# A nanobody on the helices of a DjlA N-terminal domain protein

The surface in front of us is built from helices and the short loops between them, with hydrophobic side chains flanked by charged ones. It belongs to a co-chaperone DjlA N-terminal domain-containing protein from Erysipelotrichaceae, and the binder covering it is a nanobody. Every structure and outcome here is computed rather than measured, and real binding may differ.

The target sequence: MDDQEKRAYAEAILYAANRETGVSSSEFDYFEDFCRKQQMSGEEMREISAEITEGSRTLSEILCSIQNPESQRRLLYDLACMCDTDAGISETELQFLNEVSQMLKIDERTSKEIIRIAQALTMLERQRDRLISGEE

The starting nanobody: QVQLQESGGGLVQAGGSLRLSCAASGSSFTFDSMGWYRQAPGKLRELVAAIFSSGMPVYADSVKGRFTISRDNAKNTVYLQMNSLKAEDTAVYYCNARYYEGDIRYEYWGQGTQVTVSS

Co-folded model of the target and the binder:
Amino acid sequence: MDDQEKRAYAEAILYAANRETGVSSSEFDYFEDFCRKQQMSGEEMREISAEITEGSRTLSEILCSIQNPESQRRLLYDLACMCDTDAGISETELQFLNEVSQMLKIDERTSKEIIRIAQALTMLERQRDRLISGEE
Amino acid sequence: QVQLQESGGGLVQAGGSLRLSCAASGSSFTFDSMGWYRQAPGKLRELVAAIFSSGMPVYADSVKGRFTISRDNAKNTVYLQMNSLKAEDTAVYYCNARYYEGDIRYEYWGQGTQVTVSS
Repeated sequence: MDDQEKRAYAEAILYAANRETGVSSSEFDYFEDFCRKQQMSGEEMREISAEITEGSRTLSEILCSIQNPESQRRLLYDLACMCDTDAGISETELQFLNEVSQMLKIDERTSKEIIRIAQALTMLERQRDRLISGEE
Repeated sequence: QVQLQESGGGLVQAGGSLRLSCAASGSSFTFDSMGWYRQAPGKLRELVAAIFSSGMPVYADSVKGRFTISRDNAKNTVYLQMNSLKAEDTAVYYCNARYYEGDIRYEYWGQGTQVTVSS
């Protein structure tokens, strides 16, 4: 990803996390981890958080900066993982993921597969962790 | 030099409320984030809530809808309003503050304040 895409990607992650009741700790961890892996500065992270807090950019404006097809599909996958809790992905969250997919121009069949794979992998990861911890 | 001073902990019945405060001293800058972690005996320390200098809050899933974090940048102080408290909220609550200088992260901790929720 180039620098413009990296920033827009981080903006999309935080936008998604901050939609309703504030950012969860797991969503915050997703955002920080992405930023650190991309070697983004603390100043850039502050600018992104202020931007999302103020609502100065729309989702459409953010996603338009992500034009690499691999980045677009990866973003949908990451957002689906963020939405998937022990209770699954809610109807409201699924509507959001579908909106993102349409803005990224990902075809409906591919979008459904990406979301399904995100749910399956998240579920398996939780099962693995339960087995390793030794709980019933 | 930077010191974080917690207050507001104590004993409260389940379903009750407490308000934690943490004031920072010894800094000439605004922290990029301030927040609260908690640690119960035999458990790992976990994030409860944090708030960016922009006002954006972050909450652990277990406290969403019950706790509200806020900050006063002029006083360099962070607050945690804890409502509908449960026995599982019993822990030592630590104030945390983070400051970024370039790509270097500085992190500061308070000494902790005990919150005990009884049935």

We number straight along each chain, without an antibody scheme. At the outset, the binder's CDR2 lies over the target's Val23, Phe28 and the helix bearing Ser49 and Thr53. On either side, binder Asp32 in CDR1 forms a salt bridge with target Arg46, and binder Arg98 in CDR3 forms one with target Glu32.

Each step makes replacements in the best binder so far, which we call the reference.

## CDR2 and the loops beside it

We begin with Val58 to Leu, Arg98 to Ile and Arg105 to Tyr. Per the model, binding moves downward. The variant cannot be placed reliably, so we know only the old contacts. Val58 rests against the target's Val23 and Phe28, and Arg105 sits near a like charge, target Arg36. Isoleucine cannot maintain Arg98's salt bridge to target Glu32, which is one possible cost.

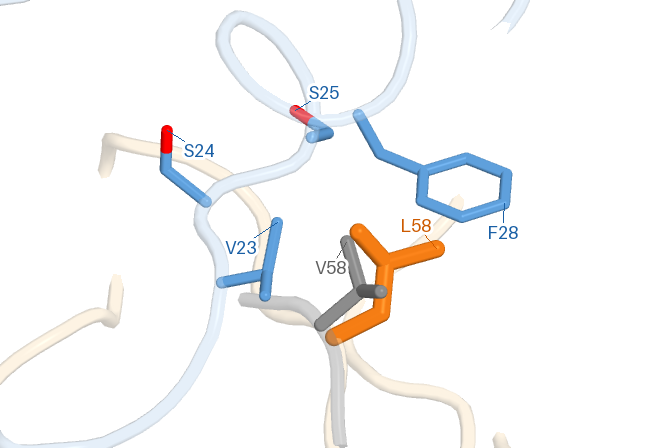
Val58 to Leu beside target Val23, Ser25 and Phe28, with the old side chain in gray, the new one in orange and target residues in blue. The close-ups each come from a single predicted structure, whose polar contacts are dashed; the description keeps to bonds found in a majority of the models.

Now take Phe52 to Tyr, Ser53 to Arg and Asp103 to Ser. The predicted interface is more stable. Where phenylalanine meets the target's Phe28 and Ser49, tyrosine meets Phe28 and Phe31, joining a cluster of aromatic rings. Positions 53 and 103 previously have no lasting contact; now Arg53 leans on target Arg46 despite their shared charge, and Ser103 touches target Gln39. We cannot divide the credit, but all three carry into the new reference.

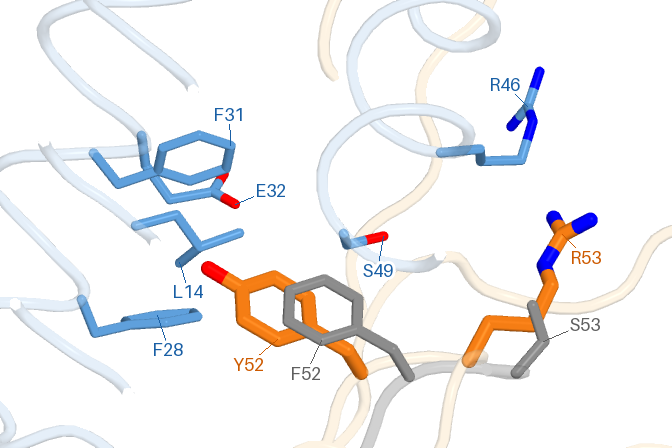
Phe52 to Tyr and Ser53 to Arg among target Phe28, Phe31, Arg46 and Ser49.

Next come Pro57 to Tyr, Val58 to Leu and Ser103 to His. This variant's modelled grip is looser than before, and no dependable complex emerges. In the reference, Ser103 touches target Gln39, while Pro57 hydrogen-bonds backbone to backbone with target Val23. Losing proline's rigidity while enlarging its neighbor may disturb that pairing.

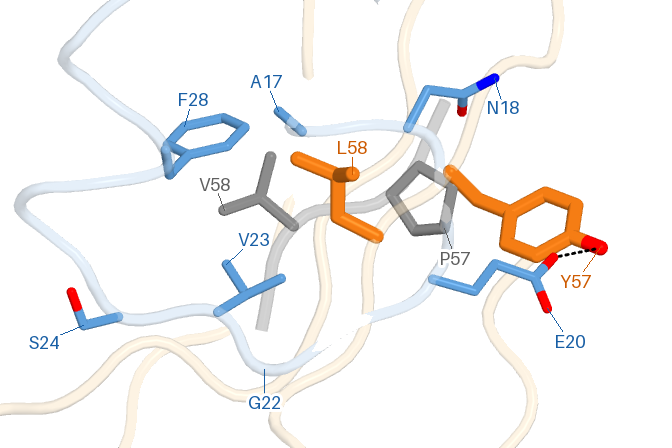
Pro57 to Tyr and Val58 to Leu near target Gly22, Val23 and Phe28.

With Ser33 to Thr, Arg53 to Ser and Tyr99 to Arg in place, the model has the target engaged far better than by the reference. Ser33 only grazes target Phe28, whereas threonine, with its extra methyl group, settles against the ring. Restoring serine at 53 withdraws a positive charge from target Arg46. Yet Arg99 brings one close to that same residue, which Tyr99 merely brushes, so charge relief is an incomplete explanation. Better packing may contribute, and all three replacements are kept.

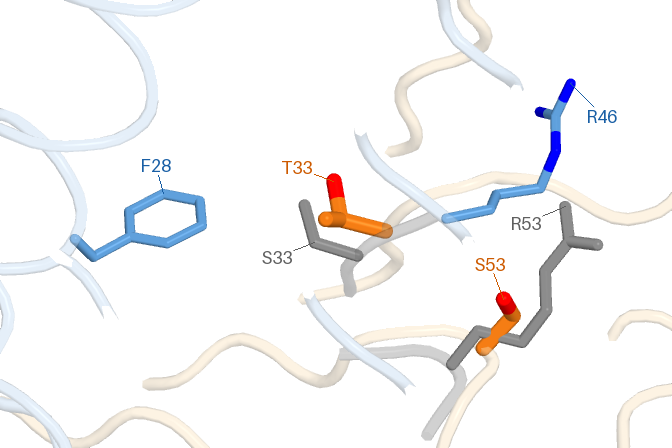
Ser33 to Thr and Arg53 to Ser with target Phe28 and Arg46.

## Around target Phe28, Glu32 and Thr53

The model says Ser53 to Gly, Ser54 to Pro and Arg105 to Glu greatly weaken the interface. Notice that Glu105 turns the repulsion with target Arg36 into a salt bridge, and it is not enough. Position 53 still just skims target Arg46. Pro54 keeps serine's contact with target Ala50 but has no hydroxyl for the hydrogen bond to target Thr53. The binder's Thr33, Leu47 and Ala50 also lose target Phe28, suggesting a wider shift.

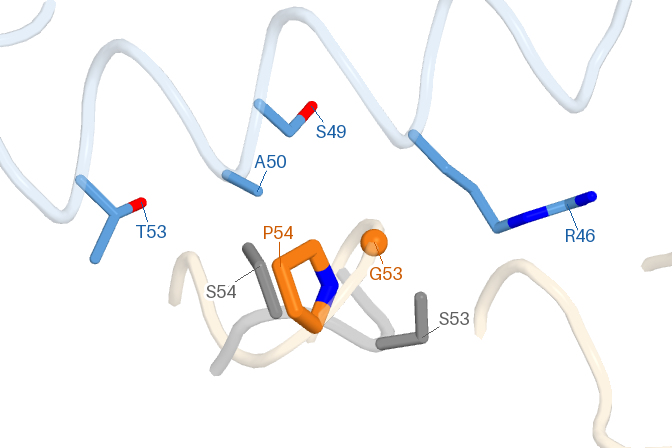
Ser53 to Gly and Ser54 to Pro facing target Arg46, Ala50 and Thr53.

Here's the takeaway for Tyr52 to Trp, Pro57 to Arg and Arg98 to Ile: predicted binding deteriorates sharply. In the current reference, Tyr52 touches the target's Phe28, Phe31 and Ser49 and hydrogen-bonds to its Glu32. Tryptophan reaches further, to target Met45, but drops that bond. Ile98 loses both arginine's salt bridge to Glu32 and its contact with Phe28. Arg57 makes a backbone bond to target Val23, which proline by now hardly touches, but that apparently cannot offset the losses.

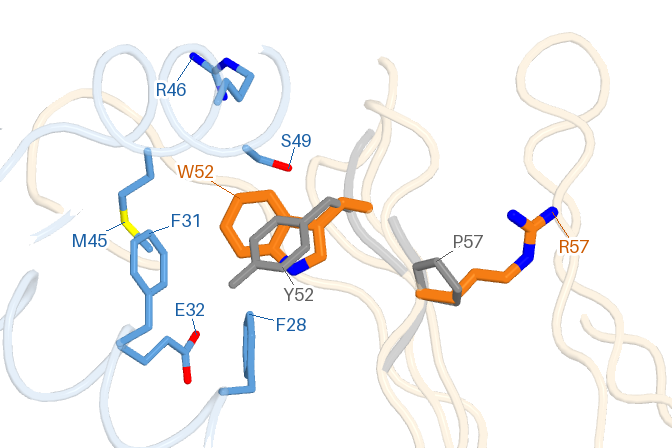
Tyr52 to Trp and Pro57 to Arg, shown with target Phe28, Phe31, Glu32 and Met45.

For Asp32 to Gln, Tyr52 to Trp and Tyr100 to Arg, computed binding moves steeply downward. There is no trustworthy arrangement to inspect. Neutral glutamine cannot reproduce Asp32's salt bridge with target Arg46, and both departing tyrosines hydrogen-bond to target Glu32 in the reference. Several polar links are therefore at risk together.

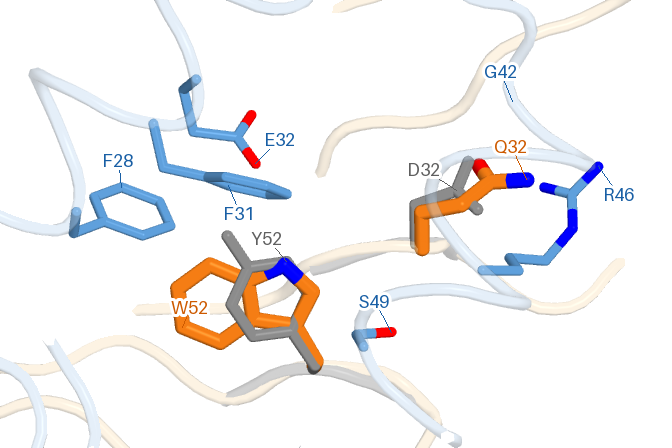
Asp32 to Gln and Tyr52 to Trp laid onto the earlier design's pose, near target Phe28, Glu32 and Arg46.

After Thr33 to Lys, Ser54 to Asn and Arg99 to Lys, the interface is plausibly much less stable, and the model finds no convincing fit. Lysine preserves the charge at 99, near target Arg46. However, Thr33 against target Phe28 and Ser54 against target Ala50 and Thr53 are compact residues, and longer ones may lack room.

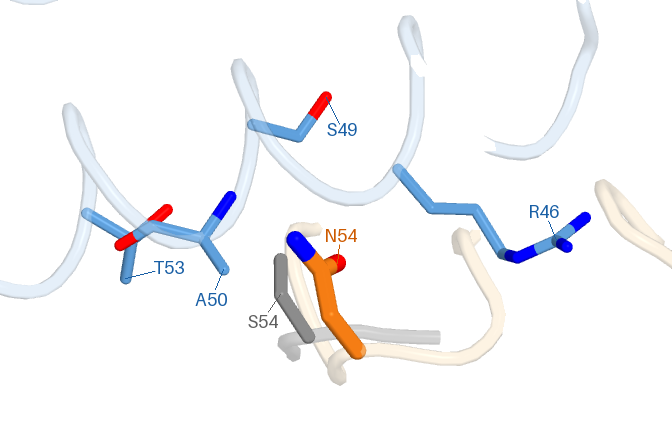
Ser54 to Asn beside target Arg46, Ser49, Ala50 and Thr53.

The variant with Tyr52 to Phe, Ser54 to Asp and Gly102 to Arg has a far looser predicted grip. Its position is uncertain. It gives up the Tyr52 hydroxyl that bonds to target Glu32 and swaps serine for a charge beside target Thr53. It also adds bulk at Gly102, whose backbone bonds to that of target Gly42, a close approach that may suit glycine.

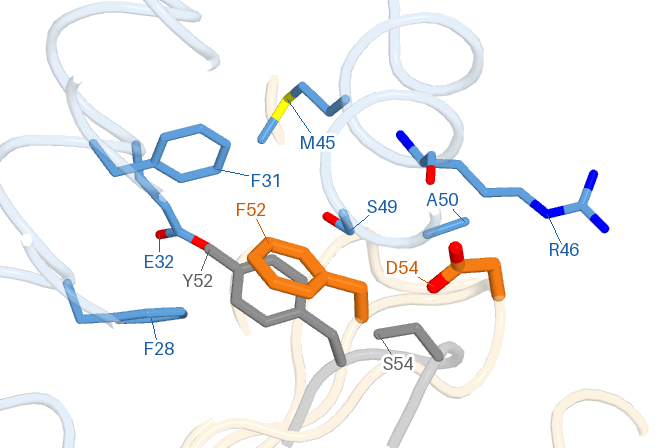
Tyr52 to Phe and Ser54 to Asp among target Phe28, Glu32, Ser49 and Ala50.

With Thr33 to Ser, Tyr52 to Phe and Met56 to Phe, the target is expected to be engaged much worse than by the reference. Ser33 lets go of target Phe28, and Phe52 retains its packing without the bond to target Glu32. Flexible Met56 spans the target's Leu14, Asn18, Val23, Ile52 and Thr53; the rigid ring reaches only Leu14, Ala17 and Asn18. Binder Ser54 also loses its bond to Thr53, perhaps as a consequence.

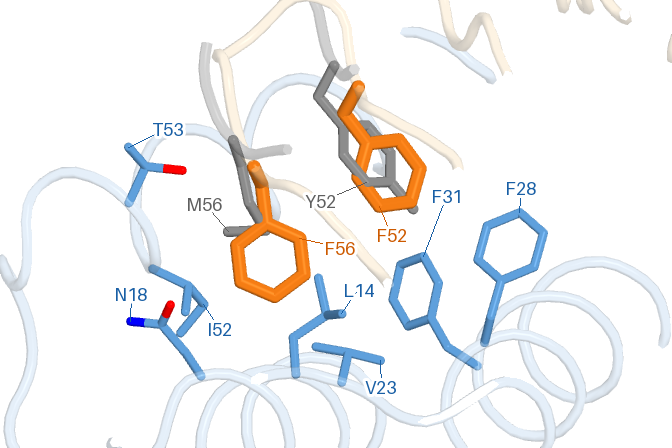
Met56 to Phe and Tyr52 to Phe with target Leu14, Asn18, Val23, Phe28 and Ile52.

## The edge at target Val23 and the reach of CDR3

The model says Val58 to Ile and Tyr59 to Phe markedly weaken the interface. Locally, little explains it: Ile58 still touches the target's Val23 and Phe28, and Phe59 keeps the backbone bonds to its Val23 and Ser25. Elsewhere, the binder gains hydrogen bonds to target Ser49 and Val23, but its Leu47 and Ala50 leave Phe28 and its Met56 leaves target Thr53. A larger residue at 58 may nudge the binder out of position.

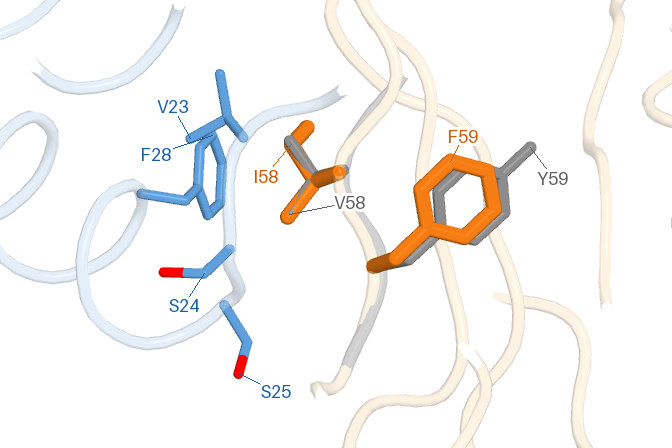
Val58 to Ile and Tyr59 to Phe along target Val23, Ser24, Ser25 and Phe28.

The takeaway for Tyr52 to Trp, Tyr59 to Asn and Gly102 to Thr is that modelled binding deteriorates badly. Tryptophan again gains target Met45 and forfeits the bond to target Glu32. Asn59 holds target Val23 but releases Ser25, and Thr102 trades the backbone bond with target Gly42 for contact with Gln39. Binder Arg105 picks up a salt bridge to Glu32, while binder Leu47 and Ala50 again come off target Phe28.

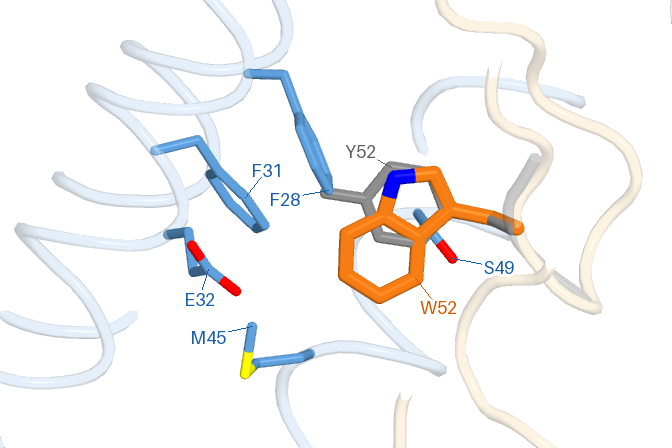
Tyr52 to Trp among target Phe28, Phe31, Glu32, Met45 and Ser49.

Consider Arg98 to Asn, Arg99 to Lys and Arg105 to His. Per the model, binding falls a long way, with no credible placement. Histidine might ease the repulsion from target Arg36, and lysine keeps the charge near target Arg46. But short, neutral asparagine is unlikely to stand in for Arg98 against the target's Phe28 and Glu32.

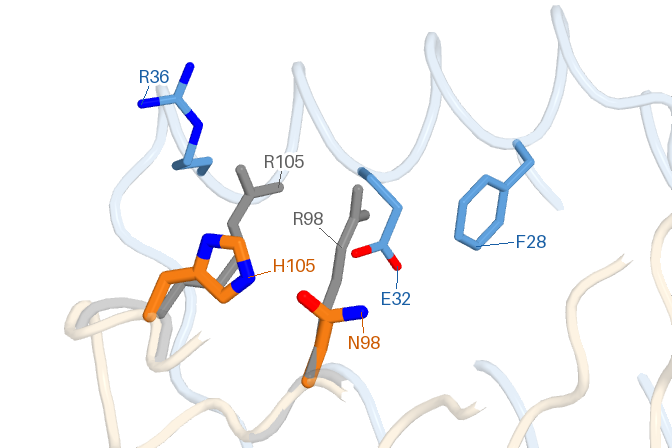
Arg98 to Asn and Arg105 to His laid onto the earlier design's pose, with target Phe28, Glu32 and Arg36.

After Tyr52 to Asn and Tyr100 to Leu, the interface is plausibly far less stable. The model cannot settle on a complex. Both tyrosines bond to target Glu32 in the reference, and Tyr100 also covers target Gly42 and Met45. Asparagine at 52 removes the ring that meets target Phe28 and Phe31, a likely cost.

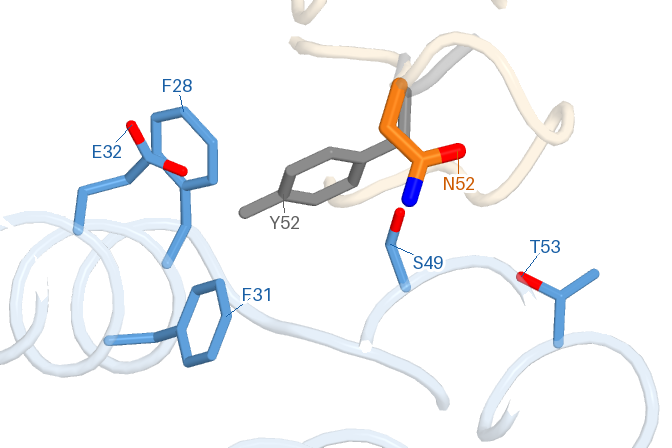
Tyr52 to Asn laid onto the earlier design's pose, beside target Phe28, Phe31 and Glu32.

The variant with Tyr59 to Phe and Tyr100 to Ala has a tighter predicted grip than before. Phe59 preserves the backbone bonds to target Val23 and Ser25. Ala100 surrenders tyrosine's contacts with target Glu32, Gly42 and Met45, and makes a backbone hydrogen bond to target Arg46. Binder Ala50 loses target Phe28, but binder Arg105 now bonds to the backbones of target Cys35 and Met40 and sheds its charge conflict with Arg36. A small residue may let CDR3 reseat itself, and both replacements stay. Since Phe59 is tolerated here, suspicion for the earlier loss shifts toward Ile58.

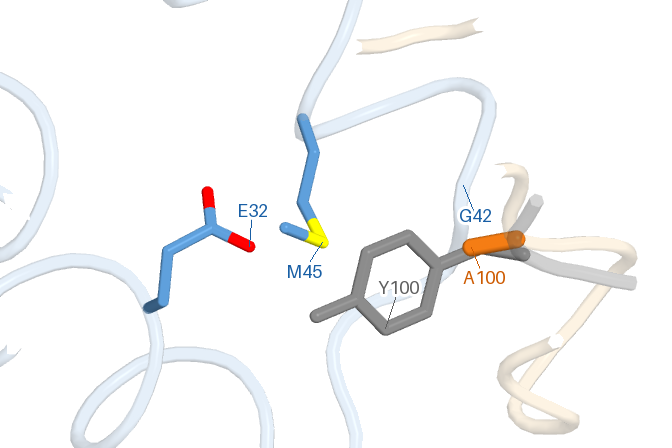
Tyr100 to Ala near target Glu32, Gly42 and Met45.

## What this surface asks of a binder

That design is the best overall, predicted to bind far better than the start and with a confidently modelled interface. It carries Thr33, Tyr52, Phe59, Arg99, Ala100 and Ser103.

Its sequence: QVQLQESGGGLVQAGGSLRLSCAASGSSFTFDTMGWYRQAPGKLRELVAAIYSSGMPVFADSVKGRFTISRDNAKNTVYLQMNSLKAEDTAVYYCNARRAEGSIRYEYWGQGTQVTVSS

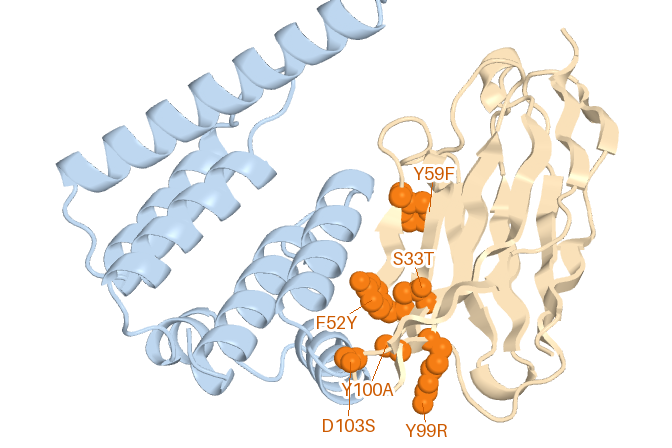
The whole final complex, with the target in pale blue, the binder in pale orange and side chains that differ from the start as orange spheres.

No replacement is tested alone, so these preferences are inferences. The predictions favor surrounding target Phe28 with the binder's Thr33, Leu47, Tyr52, Val58 and Arg98. Tyr52 and Arg98 each combine that packing with a polar link to target Glu32, while binder Asp32 supplies the negative partner for target Arg46.

They also favor a small hydroxyl at binder position 54 for target Thr53, and flexible methionine at 56 for the patch around target Leu14 and Ile52. An aromatic residue at 59 goes with intact backbone pairing to target Val23 and Ser25. In CDR3, they favor alanine at 100, glycine at 102 and arginine at 105, with backbone atoms doing much of the bonding.

What the predictions discourage is extra bulk at 54, 58 or 102, a rigid ring at 56, exchanging Tyr52 or Arg98, and accepting a new salt bridge at the rim while the packing around target Phe28 comes apart.